Designing a minibinder against a UBC core domain

A glutamine projected from a helix of the target, a eukaryotic UBC core domain-containing protein, and met a phenylalanine of the starting binder. Nearby, the first strand of this 92-residue minibinder paired with an exposed target strand. All structures and outcomes here came from computer prediction, and none was measured.

Target: MLLYLGLMTLLGMVVSTFKLTLQFSEDYPNKPPTVRFVSRMFHPNIYADGSICLDILQNQWSPIYDVAAILTSIQSLLCDPNPNSPANSEAARMFSENKRDYNRRVREVVEQSWTAD

Starting binder: ERVIEVEVNMIGVKRSVEEVLEEVVEAQKDKMDGKLRIIIYDAKKQKAYIYDVDKDGKYTKVGVREVPLHPALKRIAEESEDAEPLFVFILR

Each trial edited the best binder so far, called the reference. Residues belong to the binder unless marked as the target's.

Trial 1. Arg2Ser/Glu7Met/Ala72Tyr/Arg75Lys changed residues that touched target Phe24, Thr17, Ser76 and Asp80, the last through Arg75's salt bridge. Computationally, this binder compared unfavorably with the reference. Tyr72 reached target Cys79, but Lys75 held no steady contact, and Ser2's backbone bond shifted to target Leu22. Losing the salt bridge may have contributed.

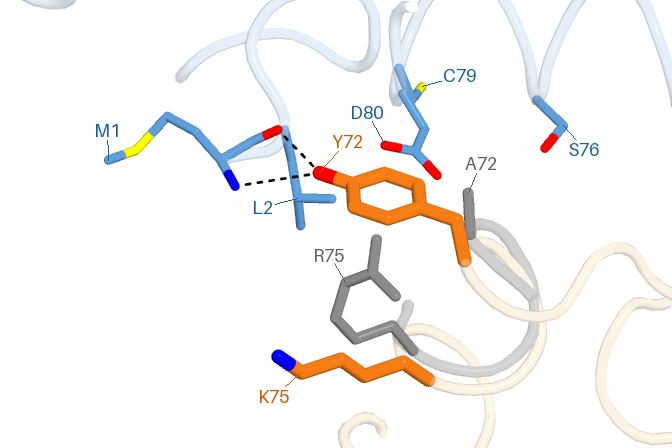
Ala72Tyr and Arg75Lys near target Ser76, Cys79 and Asp80, with old side chains gray, new ones orange and target residues blue. Each close-up shows one of several predicted models, with close polar atoms joined by dashes; some don't hold up in repeat predictions, and the text doesn't count them.

Trial 2. In Ile11Val/His70Pro, the isoleucine had rested on target Val14 and the histidine had hydrogen-bonded to target Ser76. The change increased predicted affinity and became the reference. Val11 lacked a steady contact, while Pro70 lay against target Thr72 and Ser76. Proline perhaps stiffened the loop against that helix, though neither edit was tested alone.

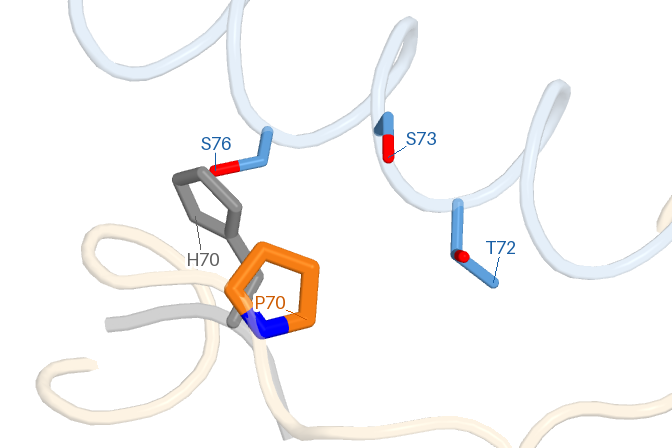
His70Pro beside target Thr72, Ser73 and Ser76.

Trial 3. Ile4Tyr/Ala83Met replaced a strand residue grazing target Leu20 and Leu22 and a loop residue without a steady partner. Computed binding was essentially unaltered, so the reference stayed. Tyr4 bonded to target Leu22 through the backbone and leaned on target Phe24, while Met83 found nothing. Position 4 apparently had room for a ring, without clear benefit.

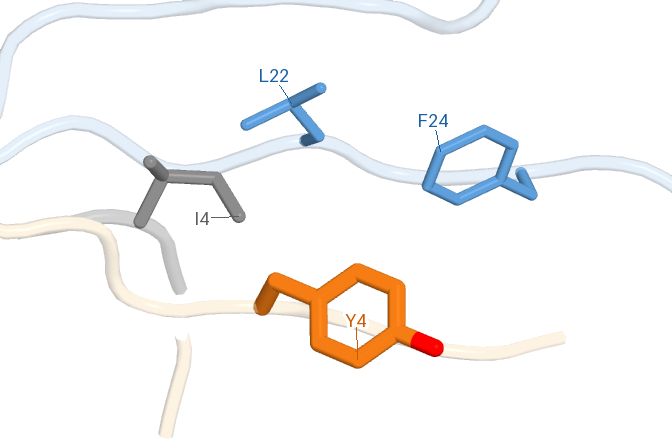
Ile4Tyr near target Leu22 and Phe24, with the old binder laid onto the new pose.

Trial 4. Tyr41Phe/Pro71Ala/Arg75His altered a contact with target Thr72, a faint one with target Ser76, and the bridge to target Asp80. The modelled interaction lost strength against the reference. Phe41 kept its contact, but the other two had none. As with lysine earlier, histidine failed to replace arginine's charge pairing, a plausible cost.

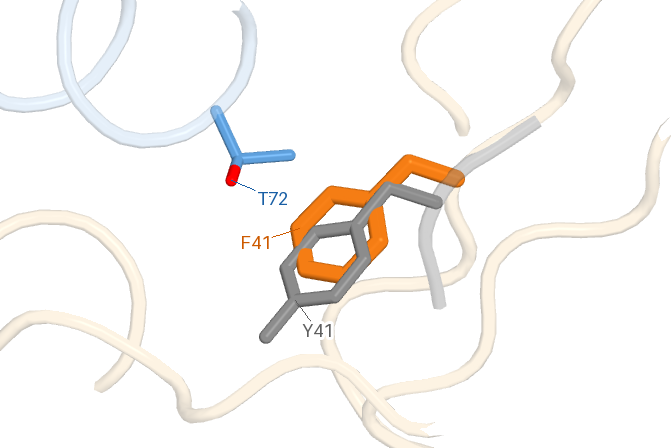
Tyr41Phe against target Thr72.

Trial 5. Met10Trp/Arg15Phe/Pro70Ile/Leu91Phe removed side chains that met target Val14, brushed target Leu11, lay on target Thr72 and Ser76, and skimmed target Val67 and Leu71, respectively. The predicted verdict was greatly weakened binding. No reliable pose emerged, so crowding by three new aromatic rings remained only a guess.

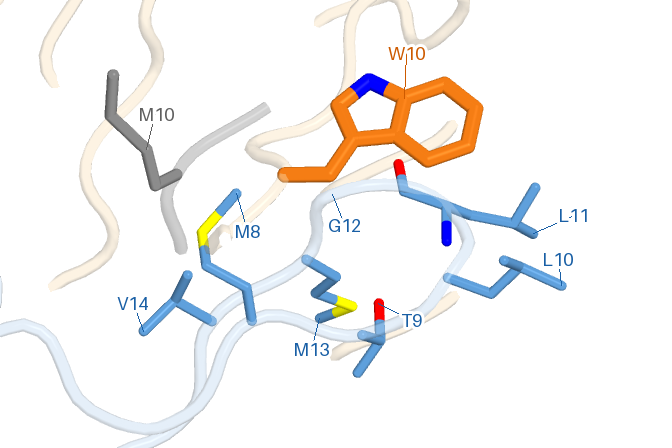
Met10Trp near target Met8 through Val14, with the variant laid onto the earlier pose.

Trial 6. Val6Tyr/Ala72Trp/Glu79Gln changed residues resting on target Leu20, sitting against target Ser76, Cys79 and Asp80, and grazing target Met1. This variant was expected to bind far more weakly. It could not be placed with confidence, perhaps because large rings had replaced two small interface side chains.

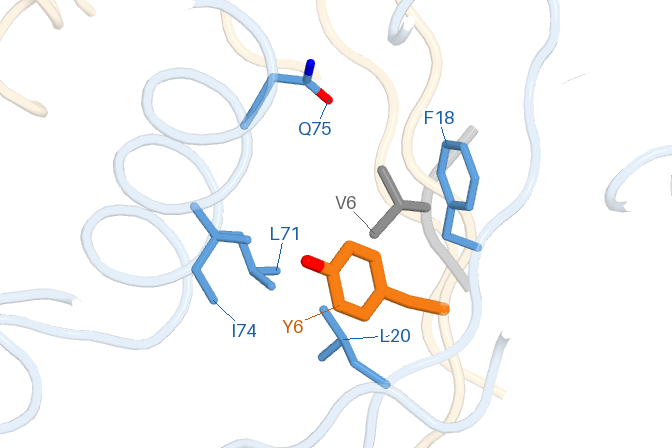
Val6Tyr among target Phe18, Leu20 and Leu71, with the variant laid onto the earlier pose.

Trial 7. In Val3Tyr/Phe87Met, the valine had touched target Thr21, and the phenylalanine had spanned target Leu5 and Gln75, our opening glutamine. In the model, binding compared unfavorably with the reference. Tyr3 hydrogen-bonded to target Gln23, but Met87 kept only the glutamine contact. A broad ring probably covered this patch better.

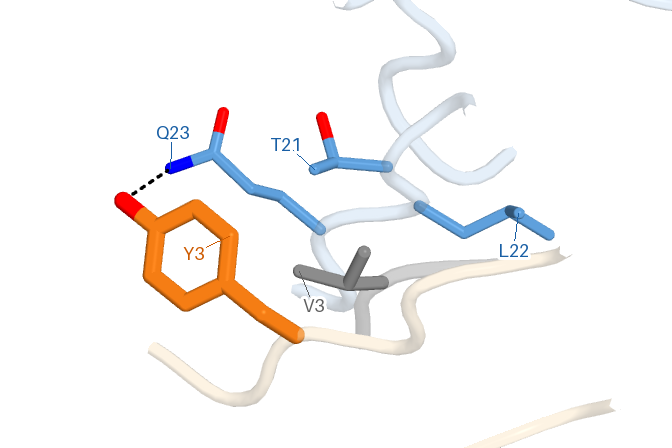
Val3Tyr beside target Thr21 and Gln23, with the old binder laid onto the new pose.

Trial 8. Ile4Glu/Glu23Arg/Arg65Ser/Leu73Ser affected light contacts with target Leu20, Leu22 and Met13, a salt bridge to target Asp66, and packing on target Ser76. Together they decreased predicted affinity. Glu4 paired with the target strand, and Arg23 stayed peripheral. Ser65 offered only a hydrogen bond and Ser73 hardly reached the helix, so both serines plausibly gave up useful contact.

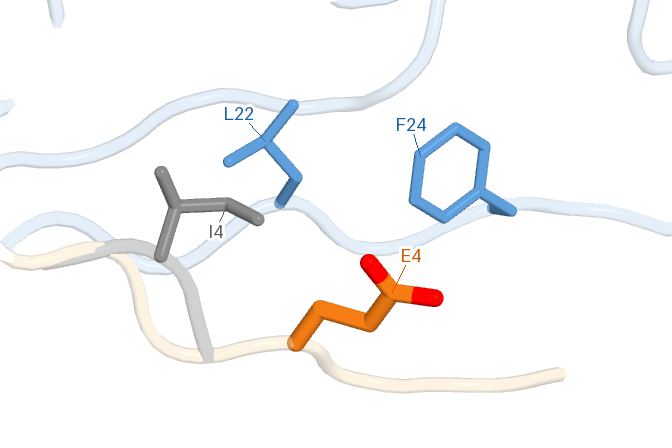
Ile4Glu near target Leu22 and Phe24, with the old binder laid onto the new pose.

Trial 9. Val67Ile/Pro70His/Glu79Trp changed two loop residues sharing target Thr72, plus one grazing target Met1. The computation gave weaker binding. Ile67 lay on target Ala68 and Ala69, His70 only on target Ser76, and Trp79 had no steady partner. Both loop residues had left the threonine, supporting the idea that covering it mattered.

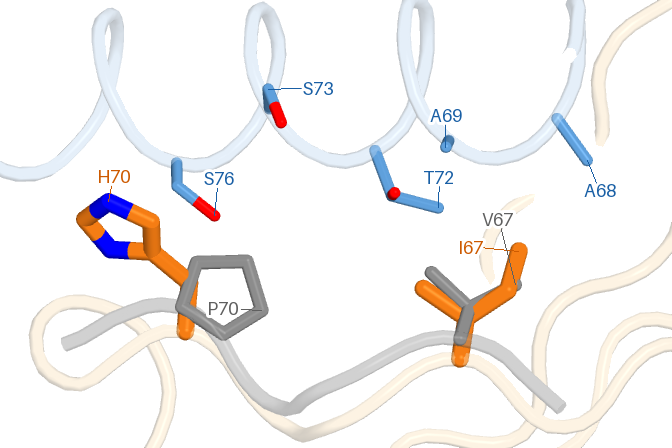
Val67Ile and Pro70His near target Ala68, Ala69, Thr72 and Ser76.

Trial 10. Asn9His/Met10Asn/Arg15Lys/Ala43Phe replaced residues that brushed target Val15, rested on target Val14, brushed target Leu11 and had no steady partner, respectively. The predicted interaction gained strength, making this the reference. His9 hydrogen-bonded to target Thr17, and Asn10 to target Ser16 and Gln75. Asn10 and Phe43 both met target Met8, while Lys15 was free. Satisfying polar groups beside new greasy contacts probably helped, though the credit could not be divided.

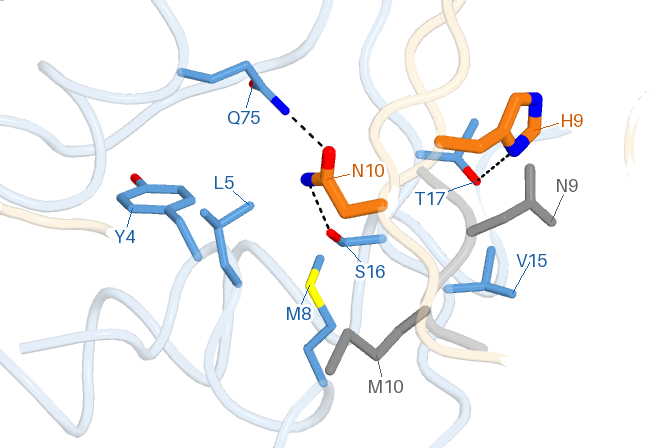
Met10Asn and Asn9His near target Ser16, Thr17 and Gln75, with the old binder laid onto the new pose.

Trial 11. Glu7Tyr/Arg65Glu changed an acid lying near target Asp117 and the arginine bridging to target Asp66. The prediction was much weaker binding. Tyr7 hydrogen-bonded to target Lys19, but Glu65 now faced a like charge. Turning attraction into repulsion was the likeliest cause, consistent with the milder loss when serine stood there.

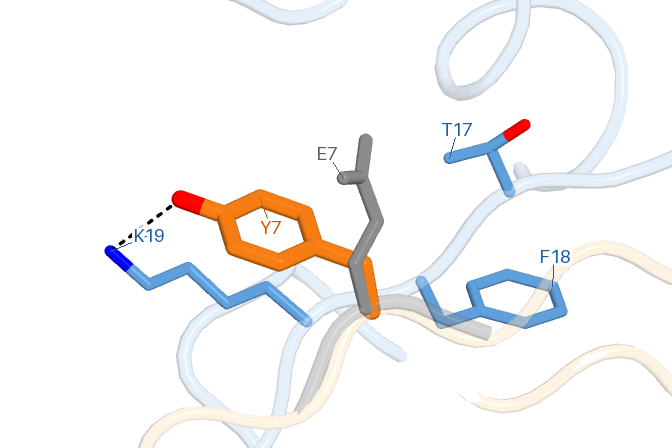
Glu7Tyr beside target Thr17, Phe18 and Lys19.

Trial 12. Ile4Leu/Glu79Phe/Phe87Asn altered contacts with target Leu22 and Phe24, a faint one with target Thr9, and the ring over target Leu5 and Gln75. Far weaker binding was expected of this variant. Leu4 reached target Val67 and Phe79 reached target Leu10. However, Asn87, like methionine before it, lost the leucine, again suggesting a need for the ring.

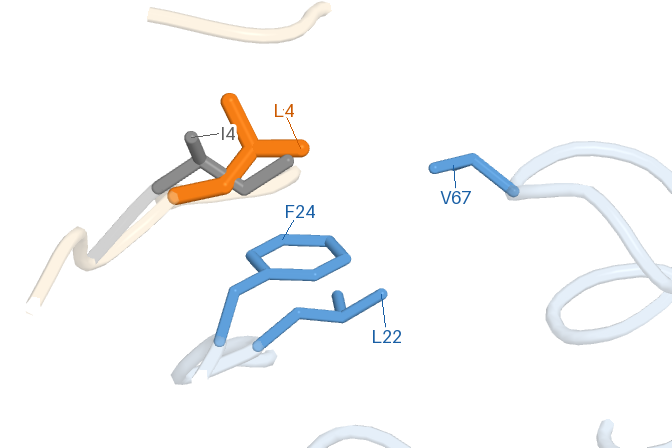
Ile4Leu among target Leu22, Phe24 and Val67.

Trial 13. In Arg2Lys/Val6Thr, the arginine had backbone-bonded to target Phe24, and the valine had nestled among target Leu20, Leu22 and Leu71. Computationally, this binder compared very unfavorably with the reference. Both backbone bonds survived, but Thr6 packed against only the first leucine. Threonine resembles valine in shape, so its hydroxyl probably suited this oily pocket poorly.

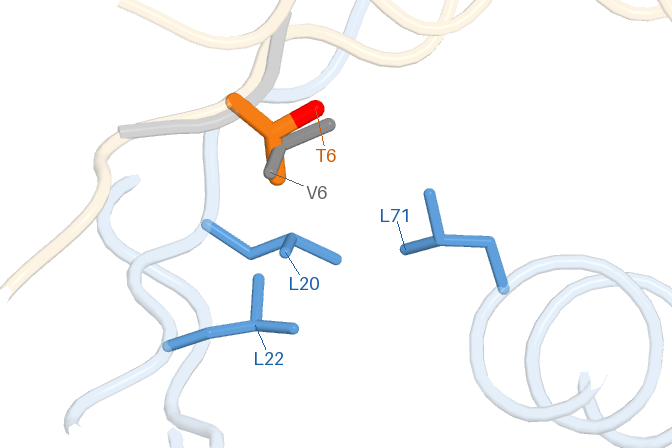
Val6Thr among target Leu20, Leu22 and Leu71.

Trial 14. Phe43His/Glu79Pro replaced the ring on target Met8 and a helix residue grazing target Thr9. Predicted affinity fell sharply. Neither newcomer held a contact, and His9, Pro70 and Leu73 each lost one. Proline may have distorted the helix, while the more polar histidine may have suited methionine less well.

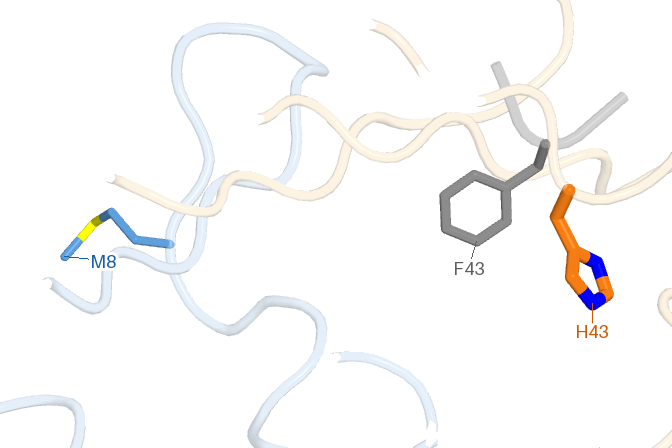
Phe43His beside target Met8.

Trial 15. Val3Thr/Asp33Glu/Leu86Ile changed residues that touched target Gln23, had no steady partner, and skimmed target Met8, respectively. Computed binding was tighter, and the variant became the reference. All three new residues made little or no contact, although Ala83 now met target Thr9. The contacts did not explain the gain.

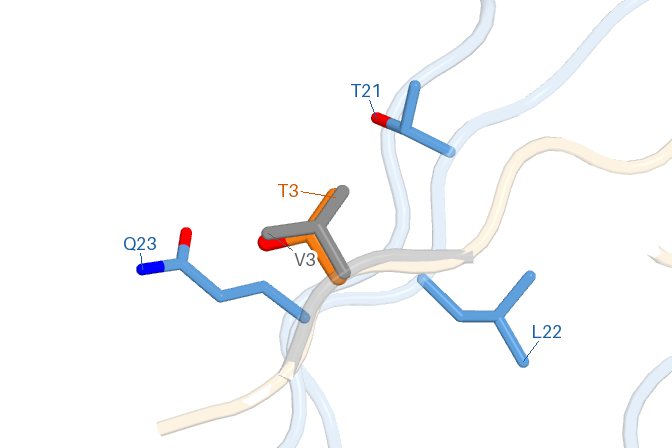
Val3Thr beside target Thr21, Leu22 and Gln23.

Trial 16. In Gly12Arg/Ala27Glu/Tyr41Ile, the glycine had backbone-bonded to target Gly12 and Met13, the alanine was free, and the tyrosine lay on target Thr72. The modelled interaction lost strength. Arg12 lost both bonds, Glu27 stayed free, and Ile41 scarcely reached the threonine. Asn10 and Phe43 also left target Met8, suggesting that arginine had disturbed the close strand pairing.

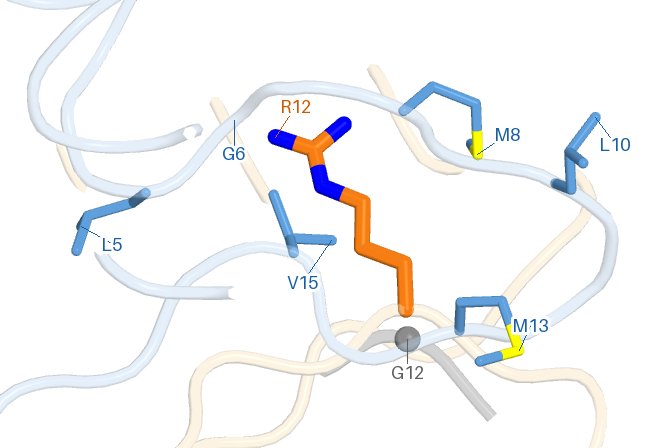
Gly12Arg near target Leu5, Met8 and Met13.

Trial 17. Glu1Lys/Val6Phe/Lys14Val/Phe87Ile changed residues touching, in order, target Gln23, the leucine pocket, target Leu11, and target Leu5, Met8 and Gln75. Binding was predicted to be greatly weakened, with no trustworthy pose. Blame could not be assigned, but overfilling the pocket would fit the earlier tyrosine result.

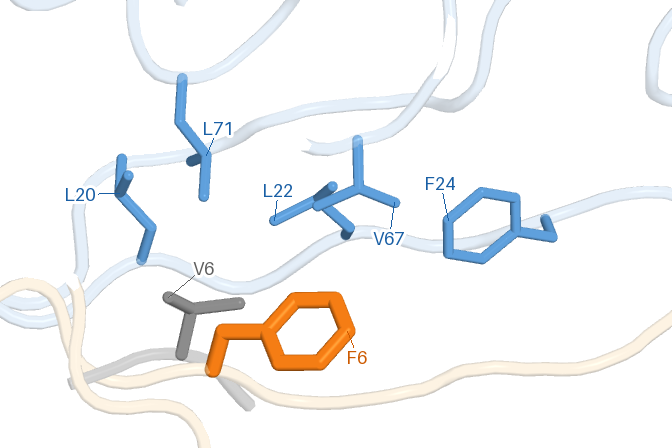
Val6Phe among target Leu20, Leu22 and Leu71.

Trial 18. Glu79Gly/Pro85Leu replaced residues grazing target Thr9 and resting on target Met8. The variant was expected to bind more weakly. Neither new residue kept a contact, and Phe43 also left the methionine. Losing proline's rigidity and placing glycine in a helix may both have loosened this region.

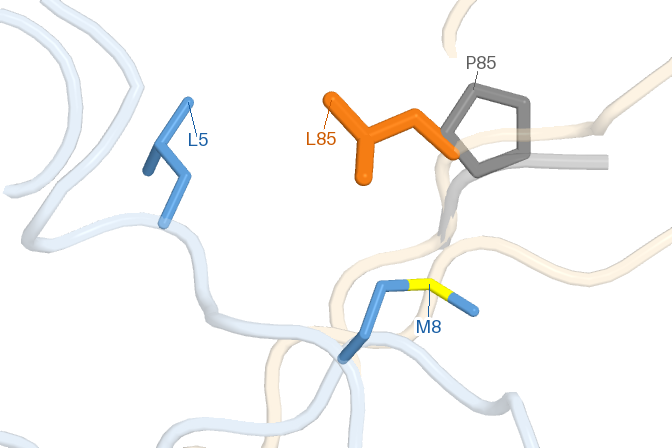
Pro85Leu near target Leu5 and Met8.

The best design was the one from trial 15, carrying the edits of trials 2, 10 and 15. It had a confidently modelled interface and far better predicted binding than the start.

Final binder: ERTIEVEVHNVGVKKSVEEVLEEVVEAQKDKMEGKLRIIIYDFKKQKAYIYDVDKDGKYTKVGVREVPLPPALKRIAEESEDAEPIFVFILR

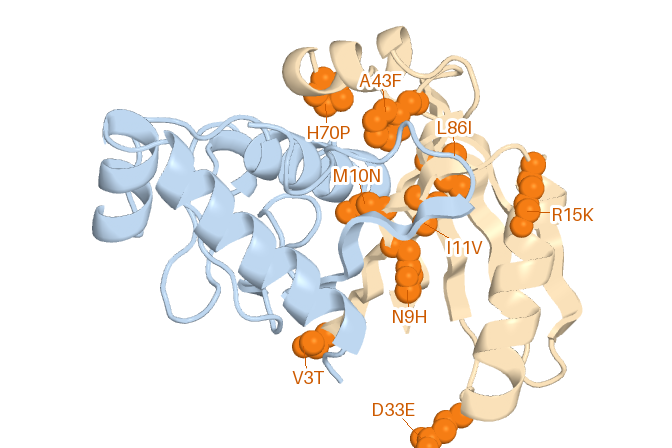
The final complex, with the target pale blue, the binder pale orange, and side chains that differ from the start as orange spheres.

What did this target want? Because edits came in groups, each preference remained an inference. The predictions favored a binder strand paired through its backbone with the target from Gly12 to Phe24. That strand carried a small, nonpolar Val6 in the leucine pocket, hydrogen-bonding His9 and Asn10, and glycine at 12. They also favored Phe87 over target Leu5 and Gln75, Phe43 and Pro85 on target Met8, and Tyr41, Val67 and Pro70 around target Thr72. Positive charge suited position 65, opposite target Asp66, and possibly 75, although its salt bridge was absent from the final model.

The predictions argued against bulky or polar side chains at 6, an acid at 65, and removing the ring at 87. Every variant that replaced Glu79 also fared worse, although its slight contacts did not show why.